# A minibinder against a DUF2262 domain-containing protein from Flavobacteriaceae

The target is a DUF2262 domain-containing protein from Flavobacteriaceae; the sequence shown may be only one domain of it. The binder is a 63-residue minibinder. Every structure and every outcome below is a model's computed expectation: plausible, but not tested by experiment.

Target sequence: MGIFSRFRKTENYNLKKSDFTTEKEESEVEVTFISDEFAKSLAEYKKKQGIPERENDSKKFTSVTRFANITLFGNKIRIQYDPTEIEIDENIFINQINEKLNWISENEIMIYRGITDKLLILKNEDWVEENAETLSDKQFIKCLTLTSILFFHDGSSQLGFDDGNLFWGHSIMVDLSKDNKFIDAELLG

Starting binder: MSIEEQVYAALDEIVERMVASPEAESGLLSIRLRSPSFDSMSPKEKRHFVRRLMSRLADSLLN

In silico complex, binder last:
């Protein structure tokens, strides 16, 4: 490297709950009983427990997402989690998110290598135009753009990449374990 | 098997089936999900969402 070479600056993430926006969404669940015996048993249970019978089989549930936009790998990305899944203190969970973001920012090469190991051969064998040249590792990686990270309650995470049209508009999803191990990369589509 | 155990077992069976389709059934009941963002979720995201939803539904059915 020459004296004018620059390495990528590592971001130190220190997000707080106030840096997240809350989004709520209603889901509706319709329940139809297939087993009359089961339906009767449930009704008898409710009667025995003093639980009022409900007239409507449809249930409504509110889902909650907290999200923030950050810069990572030189891109503006969306990160998110579901606060209703968190059994620990939410501020502690956000600090774990900060630690994982710092780890991800420092391990870009390992993450891209993991994706390449899983998907490059698939691209070169099954997703290439007739007579087109195969891609090198470097060419493959250059097409990938991180767009999102989903943090799960168990400490695992899923990174979403735009495929740069390598797979004709599929997303690439990368699973990291709670211990920051590369688990898998797959197409979503 | 108690009624509680039957509810939880039936809904647990539905979780993986609902990842593939917003309509899923066990031998005991059928469930149809209407959720605006469901189709945009990854399979892992869907599984977590559905598992949470089934747990909340179980509580609603038993309480």
């Amino acid at each position: 490297m020459g004296i004018f070479s620059r390495f990528r600056k590592t971001e130190n993430y220190n997000l707080k709950k106030s840096d997240f926006t809350t989004e709520k969404e209603e889901s509706e669940v319709e329940v139809t009983f297939i087993s009359d015996e089961f339906a009767k048993s449930l009704a008898e249970y409710k009667k025995k427990q003093g639980i009022p019978e409900r007239e409507n089989d449809s249930k409504k549930f509110t889902s909650v997402t907290r999200f923030a936009n950050i810069t990572l790998f030189g891109n503006k990305i969306r990160i998110q989690y579901d606060p209703t899944e968190i059994e620990i203190d939410e501020n502690i969970f956000i600090n774990q998110i900060n630690e994982k973001l710092n780890w991800i920012s420092e391990n870009e090469i390992m993450i891209y290598r993991g994706i390449t190991d899983k998907l490059l051969i698939l691209k070169n064998e099954d997703w290439v135009e007739e007579n087109a040249e195969t891609l090198s590792d470097k060419q493959f990686i250059k097409c990938l753009t991180l767009t999102s990270i989903l943090f799960f309650h168990d400490g695992s995470s899923q990174l979403g990449f735009d495929d740069g049209n390598l797979f004709w508009g599929h997303s690439i999803m990368v699973d990291l374990s709670k211990d920051n191990k590369f688990i898998d990369a797959e197409l979503l589509g | 098997m108690s009624i509680e155990e039957q509810v939880y077992a039936a809904l647990d069976e539905i979780v993986e089936r609902m990842v593939a389709s917003p309509e899923a059934e066990s031998g005991l009941l059928s469930i149809r999900l209407r959720s605006p963002s469901f189709d945009s979720m990854s399979p892992k995201e869907k599984r977590h969402f559905v598992r949470r939803l089934m747990s909340r539904l179980a509580d609603s059915l038993l309480n």

The site centers on an exposed target strand, Glu25 to Phe33, where acidic and greasy residues alternate. On one side lies a target helix offering Phe38, Ser41, Leu42 and Tyr45. On the other are Lys59 and Phe61, then a patch formed by Leu150, Phe152, Ser156 and Gln158. In the starting model, the binder's strand (residues 29 to 34) pairs with the target strand through backbone hydrogen bonds, its first helix rests against the target helix, and its second helix crosses Phe61 and Phe152.

## Round 1: Ser30 to Gly with Arg52 to Ser

Binder Ser30 sits mid-strand, sharing backbone hydrogen bonds with target Thr32 and resting its side chain on Ile34. Arg52, on the second helix, forms a salt bridge with target Glu85 and a hydrogen bond to Thr84. The edits shorten both side chains.

Predicted affinity increases, and both edits enter the working design. Gly30 keeps the backbone pairing but loses Ile34; Ser52 still touches Glu85 without the salt bridge. Nearby, binder Ile31 now meets target Val29 and Val31. The smaller residue at 30 may let the strand settle more closely, though the pair leaves the credit unassigned.

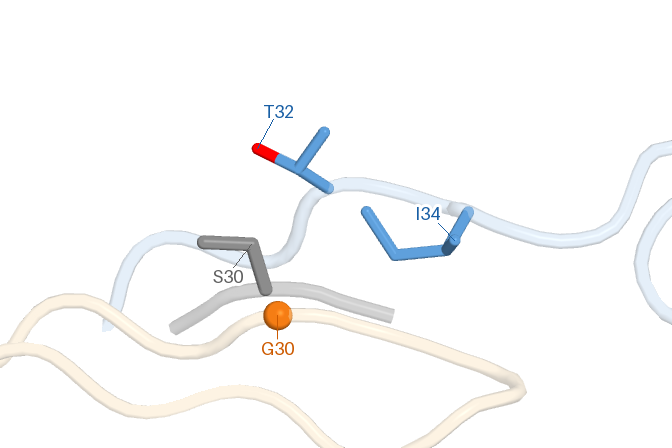
Ser30 to Gly on the binder strand, with the old side chain gray, the new residue orange and target Thr32 and Ile34 blue. These views use one predicted model apiece and draw its polar contacts as dashes; the text follows the consensus of the predictions, so the two can differ.

## Round 2: Leu29 to Lys with Ser52 to Glu

In the working design, binder Leu29 nestles against target Phe33 and Phe38, while Ser52 lies against target Glu85. One edit puts a positive charge in the greasy spot; the other sets a negative charge beside Glu85.

The pair is predicted to be severely damaging, so the working design stays unchanged. The model does not settle on a reliable placement for this variant, so its contacts cannot be read. A plausible reason is charge: lysine is poorly suited to a phenylalanine-lined pocket, and glutamate would face another acid. The two effects cannot be separated here.

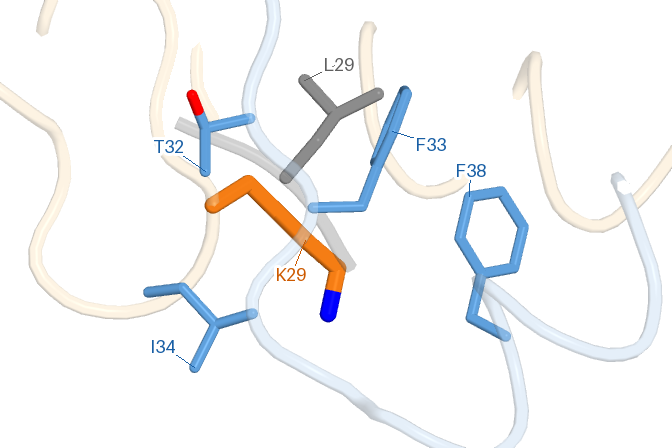
Leu29 to Lys, shown with target Thr32, Phe33, Ile34 and Phe38.

## Round 3: Gly30 to Glu with Glu45 to His

Binder Gly30 contributes only its backbone pairing with target Thr32. Glu45, on the second helix, lies over target Leu150 and Phe152. This round gives position 30 a long acidic side chain and swaps the acid at 45 for an aromatic ring.

The change is predicted to be tolerated, with no real shift in affinity, and neither edit is carried forward. Glu30 keeps the backbone bonds and reaches Ile34, and His45 covers the same two target residues as before. Binder Ile31, however, loses its contacts with Val29 and Val31. These gains and losses may roughly cancel.

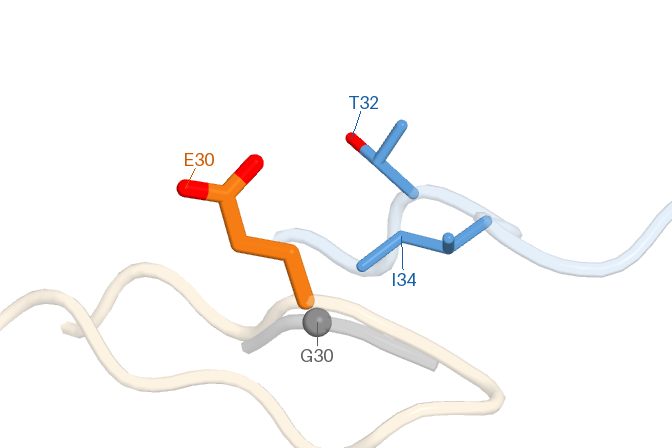
Gly30 to Glu on the binder strand, beside target Thr32 and Ile34.

## Round 4: Glu25 to Arg with Glu45 to Asn

Binder Glu25 makes only light contact with target Ile34, at the edge of the interface. Glu45 again covers target Leu150 and Phe152. Here the first acid becomes a base and the second a neutral amide.

This variant is expected to be a weaker binder, by a clear margin, and the working design stands. Yet Arg25 rests more firmly on Ile34, and Asn45 still touches both Leu150 and Phe152. The contacts therefore do not explain the decline, and either edit could be responsible.

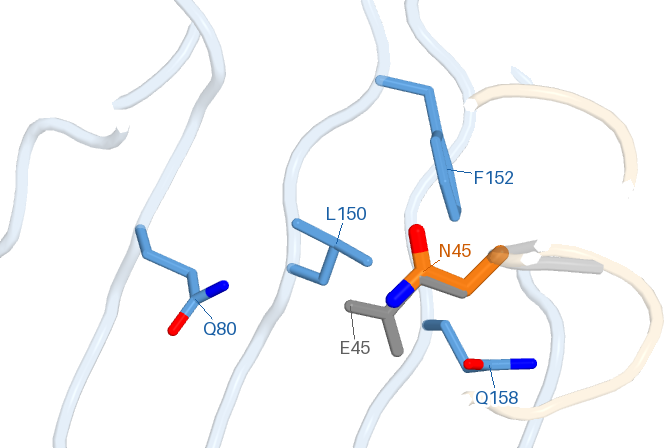
Glu45 to Asn on the second binder helix, near target Gln80, Leu150, Phe152 and Gln158.

## Round 5: Leu29 to Ile with Leu33 to Pro

Leu29 is the binder residue lodged against target Phe33 and Phe38. Leu33, further along the same strand, only grazes target Ser27, Glu28 and Val29. One edit merely reshapes a greasy side chain; the other introduces proline into a strand.

Predicted affinity decreases sharply, and neither edit is kept. Ile29 holds on to both phenylalanines. Elsewhere, binder Ile31 loses Val29, Ser35 loses its hydrogen bond to Ser27, and Glu45 loses Phe152. Proline generally fits poorly in a strand, which makes position 33 the likelier source of trouble, but the pairing leaves this unproven.

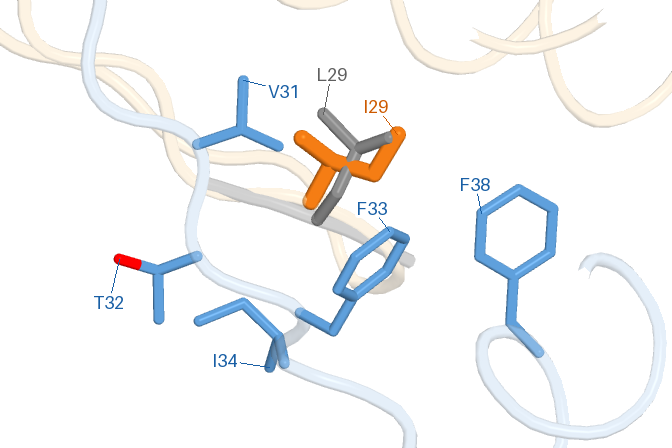
Leu29 to Ile, set among target Val31, Thr32, Phe33, Ile34 and Phe38.

## Round 6: Ile31 to Leu with Glu45 to His

Binder Ile31 lies against target Val29 and Val31. Glu45 touches target Leu150 and Phe152. The first edit trades one greasy side chain for another of equal size; the second brings back the histidine seen in round 3.

The pair is predicted to be advantageous, and both edits join the working design. Leu31 and His45 touch exactly the residues their predecessors did, so the contact pattern does not account for the gain. Histidine's aromatic ring may suit Phe152 better than an acid does, though leucine could equally be the source.

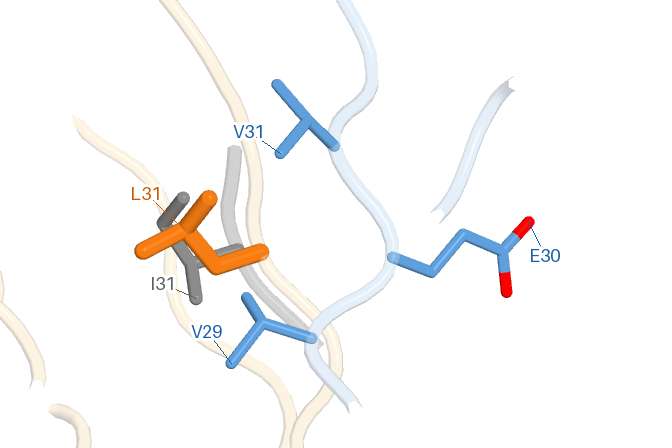
Ile31 to Leu on the binder strand, facing target Val29, Glu30 and Val31.

## Round 7: Ile3 to His with Phe49 to Ala

Ile3, on the first binder helix, packs among target Phe38, Ser41, Leu42 and Tyr45. Phe49, on the second, only brushes target Ser27, Ser63 and Glu85. The edits make one position more polar and strip the other of its ring.

The result is expected to be a far weaker binder, so the working design is retained. His3 keeps all four neighbors and even adds hydrogen bonds to Ser41, but binder Glu4 loses Tyr45 and Leu29 loses Phe38. Giving up greasy surface at both positions may outweigh the new polar contacts; which edit costs more is unknown.

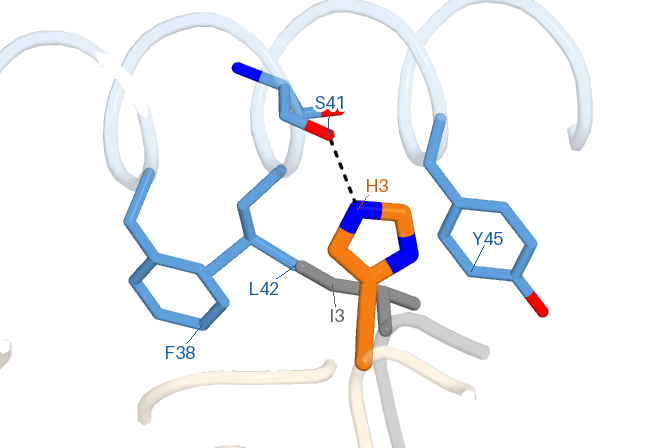
Ile3 to His on the first binder helix, near target Phe38, Ser41, Leu42 and Tyr45.

## Round 8: Leu31 to Gln with Arg34 to Gln

Binder Leu31 covers target Val29 and Val31. Arg34 shares backbone hydrogen bonds with target Glu28. Both become glutamine, which is polar and uncharged.

Predicted affinity falls heavily, and the working design does not change. Gln34 preserves the backbone pairing, while Gln31 keeps Val29 but loses Val31. A polar side chain is a poor match for two valines, which may explain part of the drop. The loss of arginine's positive charge beside Glu28 remains untested on its own.

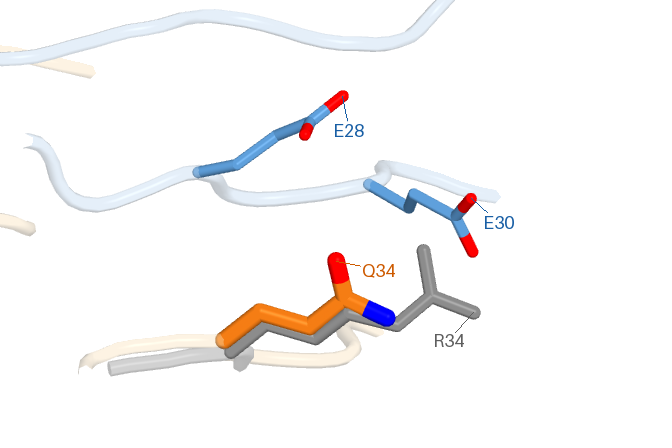
Arg34 to Gln on the binder strand, beside target Glu28 and Glu30.

## Round 9: Gly27 to Glu with Leu31 to Val

Gly27 lies in the loop before the binder strand, lightly touching target Ile34 and Ser35. Leu31 is again the residue over target Val29 and Val31. The edits add an acid to the loop and shorten the greasy side chain on the strand.

No meaningful change in affinity is predicted, and the working design keeps Gly27 and Leu31. Glu27 makes the same faint contacts as glycine. Val31 has only light contact with Val29 and Glu30, and binder Leu53 loses Val29, while Phe49 gains Ser63. Valine, though smaller, is still greasy, which may be why the pair holds up.

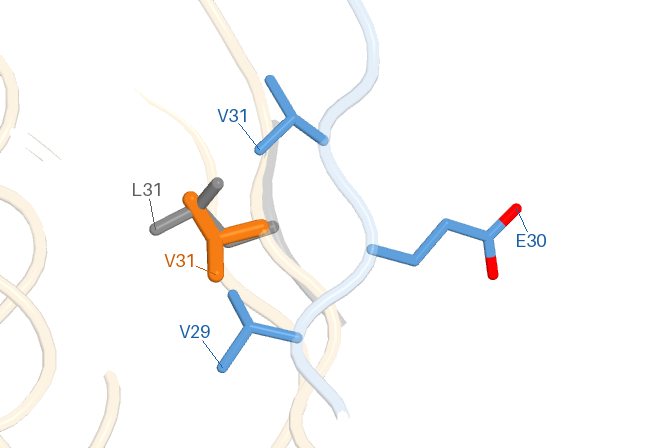
Leu31 to Val on the binder strand, facing target Val29, Glu30 and Val31.

## Round 10: Glu4 to Phe with Asn63 to Ser

Glu4, on the first binder helix, forms a hydrogen bond to target Tyr45 and lies against it. Asn63, at the binder's C-terminus, lightly touches target Ile51. One edit replaces an acid with an aromatic ring; the other trims the chain end.

The pair is predicted to be neutral, and the working design carries on without it. Phe4 still lies against Tyr45 but no longer bonds to it, and Ser63 keeps the light touch on Ile51. Contact between aromatic rings may make up for the lost hydrogen bond.

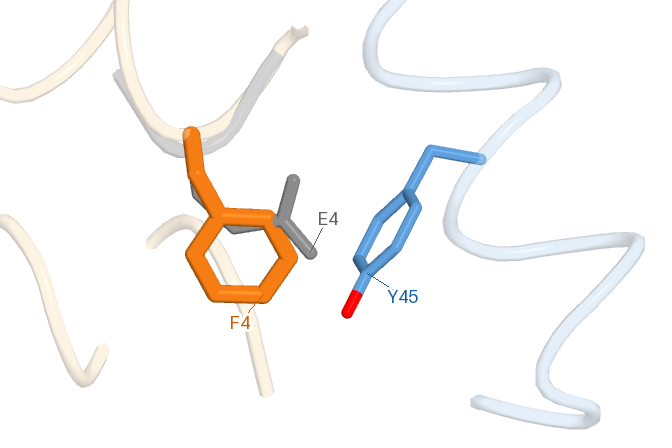
Glu4 to Phe on the first binder helix, beside target Tyr45.

## Round 11: Leu29 to Pro with Lys44 to Glu

Leu29 still fills the space by target Phe33 and Phe38. Lys44, at the start of the second binder helix, touches target Phe152 and Gln158 and forms a hydrogen bond to Ser156. The edits put proline in the strand and reverse a charge on the helix.

This combination is predicted to be highly damaging, and the working design remains in place. Pro29 has no steady contact with the target, and neighboring Leu28 loses its backbone bonds to Ile34 and Ser35. Glu44 turns to Ser148 and Gly160 instead. Proline's poor fit in strands may underlie the lost pairing, but the charge reversal could also contribute.

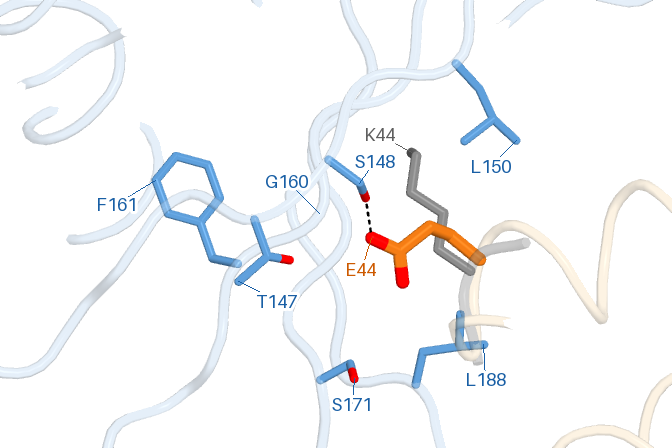
Lys44 to Glu, with the old binder laid onto the new pose, near target Thr147, Ser148, Leu150, Gly160, Phe161, Ser171 and Leu188.

## Round 12: Arg32 to Leu with Phe49 to Leu

Binder Arg32 pairs through its backbone with target Glu30, in the middle of the acidic strand. Phe49 makes its usual slight contact with Ser27, Ser63 and Glu85. Both become leucine.

A much weaker binder is expected, and both edits are dropped. The model finds no dependable placement, so there are no new contacts to interpret. Removing a positive charge next to an acidic strand is a reasonable suspect, although the change at 49 cannot be excluded.

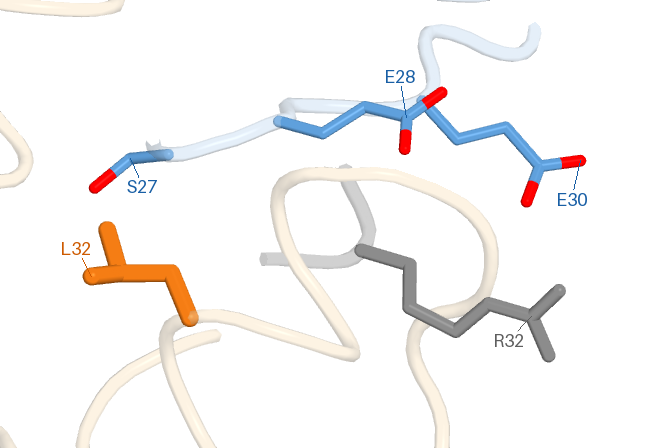
Arg32 to Leu, with the variant laid onto the earlier design's pose, near target Ser27, Glu28 and Glu30.

## Round 13: Ser35 to Tyr with Leu61 to Asp

Ser35, just after the binder strand, forms a hydrogen bond to target Ser27. Leu61, late in the second helix, bonds through its backbone to target Lys46. The edits bring a large aromatic ring to the loop and an acid to the helix.

Predicted affinity drops by a large amount, leaving the working design untouched. This happens despite new contacts: Tyr35 bonds to Glu25 and covers Ser27 and Ser63, and Asp61 forms salt bridges with target Arg54 and Lys59. The bond to Lys46 is gone, as is Glu4's packing on Tyr45. The contacts alone do not explain so large a loss.

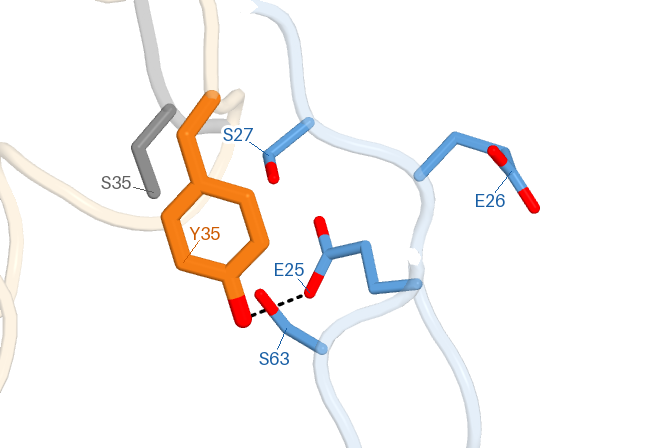
Ser35 to Tyr in the binder loop, near target Glu25, Glu26, Ser27 and Ser63.

## Round 14: Leu33 to Pro with Leu53 to Phe

Leu33 is the strand residue that grazes target Ser27, Glu28 and Val29. Leu53, on the second binder helix, packs against target Val29 and Phe61. Proline returns to position 33, this time beside a larger, aromatic side chain at 53.

The pair is predicted to be strongly damaging, and the working design is kept. Phe53 retains both Val29 and Phe61, and Arg34 even gains contact with Glu28. Proline at 33 again accompanies a steep loss, consistent with its poor fit in a strand, but phenylalanine at 53 is not cleared.

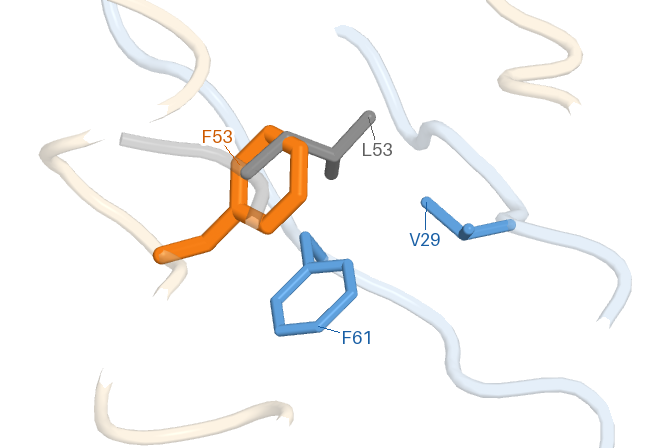
Leu53 to Phe on the second binder helix, against target Val29 and Phe61.

## Round 15: Gly30 to Ser with Ser60 to Ala

Gly30 pairs with target Thr32 through its backbone alone. Ser60, near the end of the second binder helix, lightly touches target Lys59. The first edit restores the starting residue; the second removes a hydroxyl.

Affinity is predicted to stay level, so the working design keeps Gly30 and Ser60. Ser30 holds the backbone bonds and regains Ile34, while Ala60 lightly touches Lys46, Lys59 and Phe61. Both changes are small, which may be why so little moves.

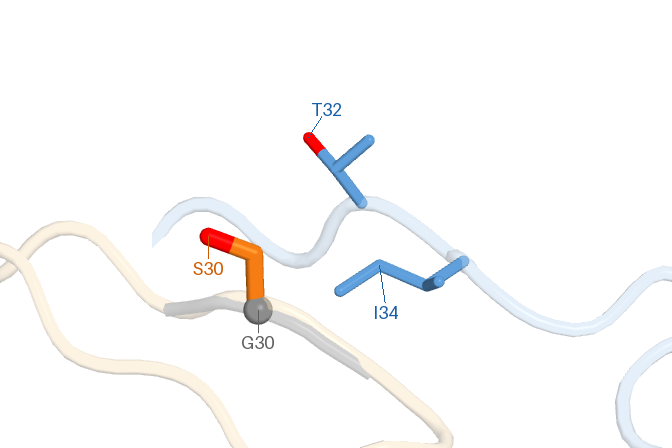
Gly30 to Ser on the binder strand, beside target Thr32 and Ile34.

## The final design

The best design overall is the working design from round 6. It differs from the start by Ser30 to Gly, Ile31 to Leu, Glu45 to His and Arg52 to Ser, and it is predicted to bind far more strongly than the starting binder.

Final binder: MSIEEQVYAALDEIVERMVASPEAESGLLGLRLRSPSFDSMSPKHKRHFVRSLMSRLADSLLN

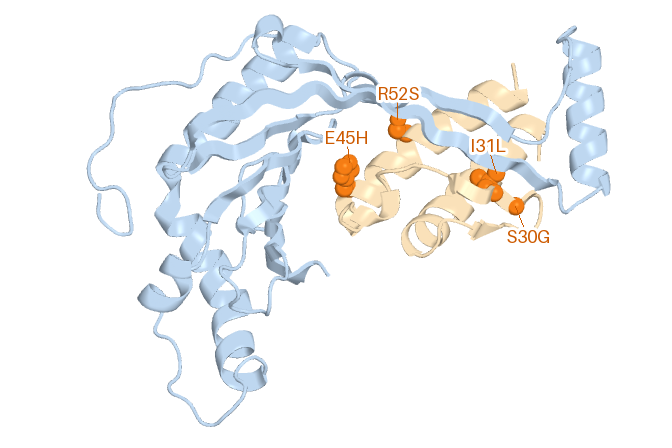
The whole final complex, with the target pale blue, the binder pale orange and the side chains that differ from the start shown as orange spheres.

## What this target wants from a binder

The predictions favor a binder strand that pairs cleanly with the target's Glu28 to Ile34 stretch. Proline is best kept out of it: each variant with proline at 29 or 33 falls far, though always alongside another edit. Position 29 favors leucine against Phe33 and Phe38. Lysine there looks risky, and isoleucine remains unresolved because it was tried only beside a proline.

Position 31 calls for a greasy side chain over Val29 and Val31. Leucine is in the best design, valine appears tolerated, and glutamine appears in a steep loss. Arginine at 32 and 34 is worth keeping near the acidic strand, since both pairs that remove one fare badly. Position 30 is forgiving: glycine, serine and glutamate all keep the backbone bonds.

On the first helix, Ile3 suits the patch around Phe38 and Leu42, whereas position 4 accepts either an acid or an aromatic ring beside Tyr45. On the second, histidine at 45 works well over Leu150 and Phe152, and Lys44 is best left positive. Serine at 52 appears sufficient near Glu85, so a salt bridge there does not seem essential; an acid is a doubtful choice. Phe49 deserves caution despite its slight target contact, because both variants that replace it drop sharply.

The broader lesson is that added contacts do not guarantee a better prediction. Histidine at 3 and the tyrosine and aspartate at 35 and 61 all gain polar contacts, yet their variants decline steeply. Because edits came in pairs, testing them singly would be the most useful next step, starting with positions 31, 45 and 52.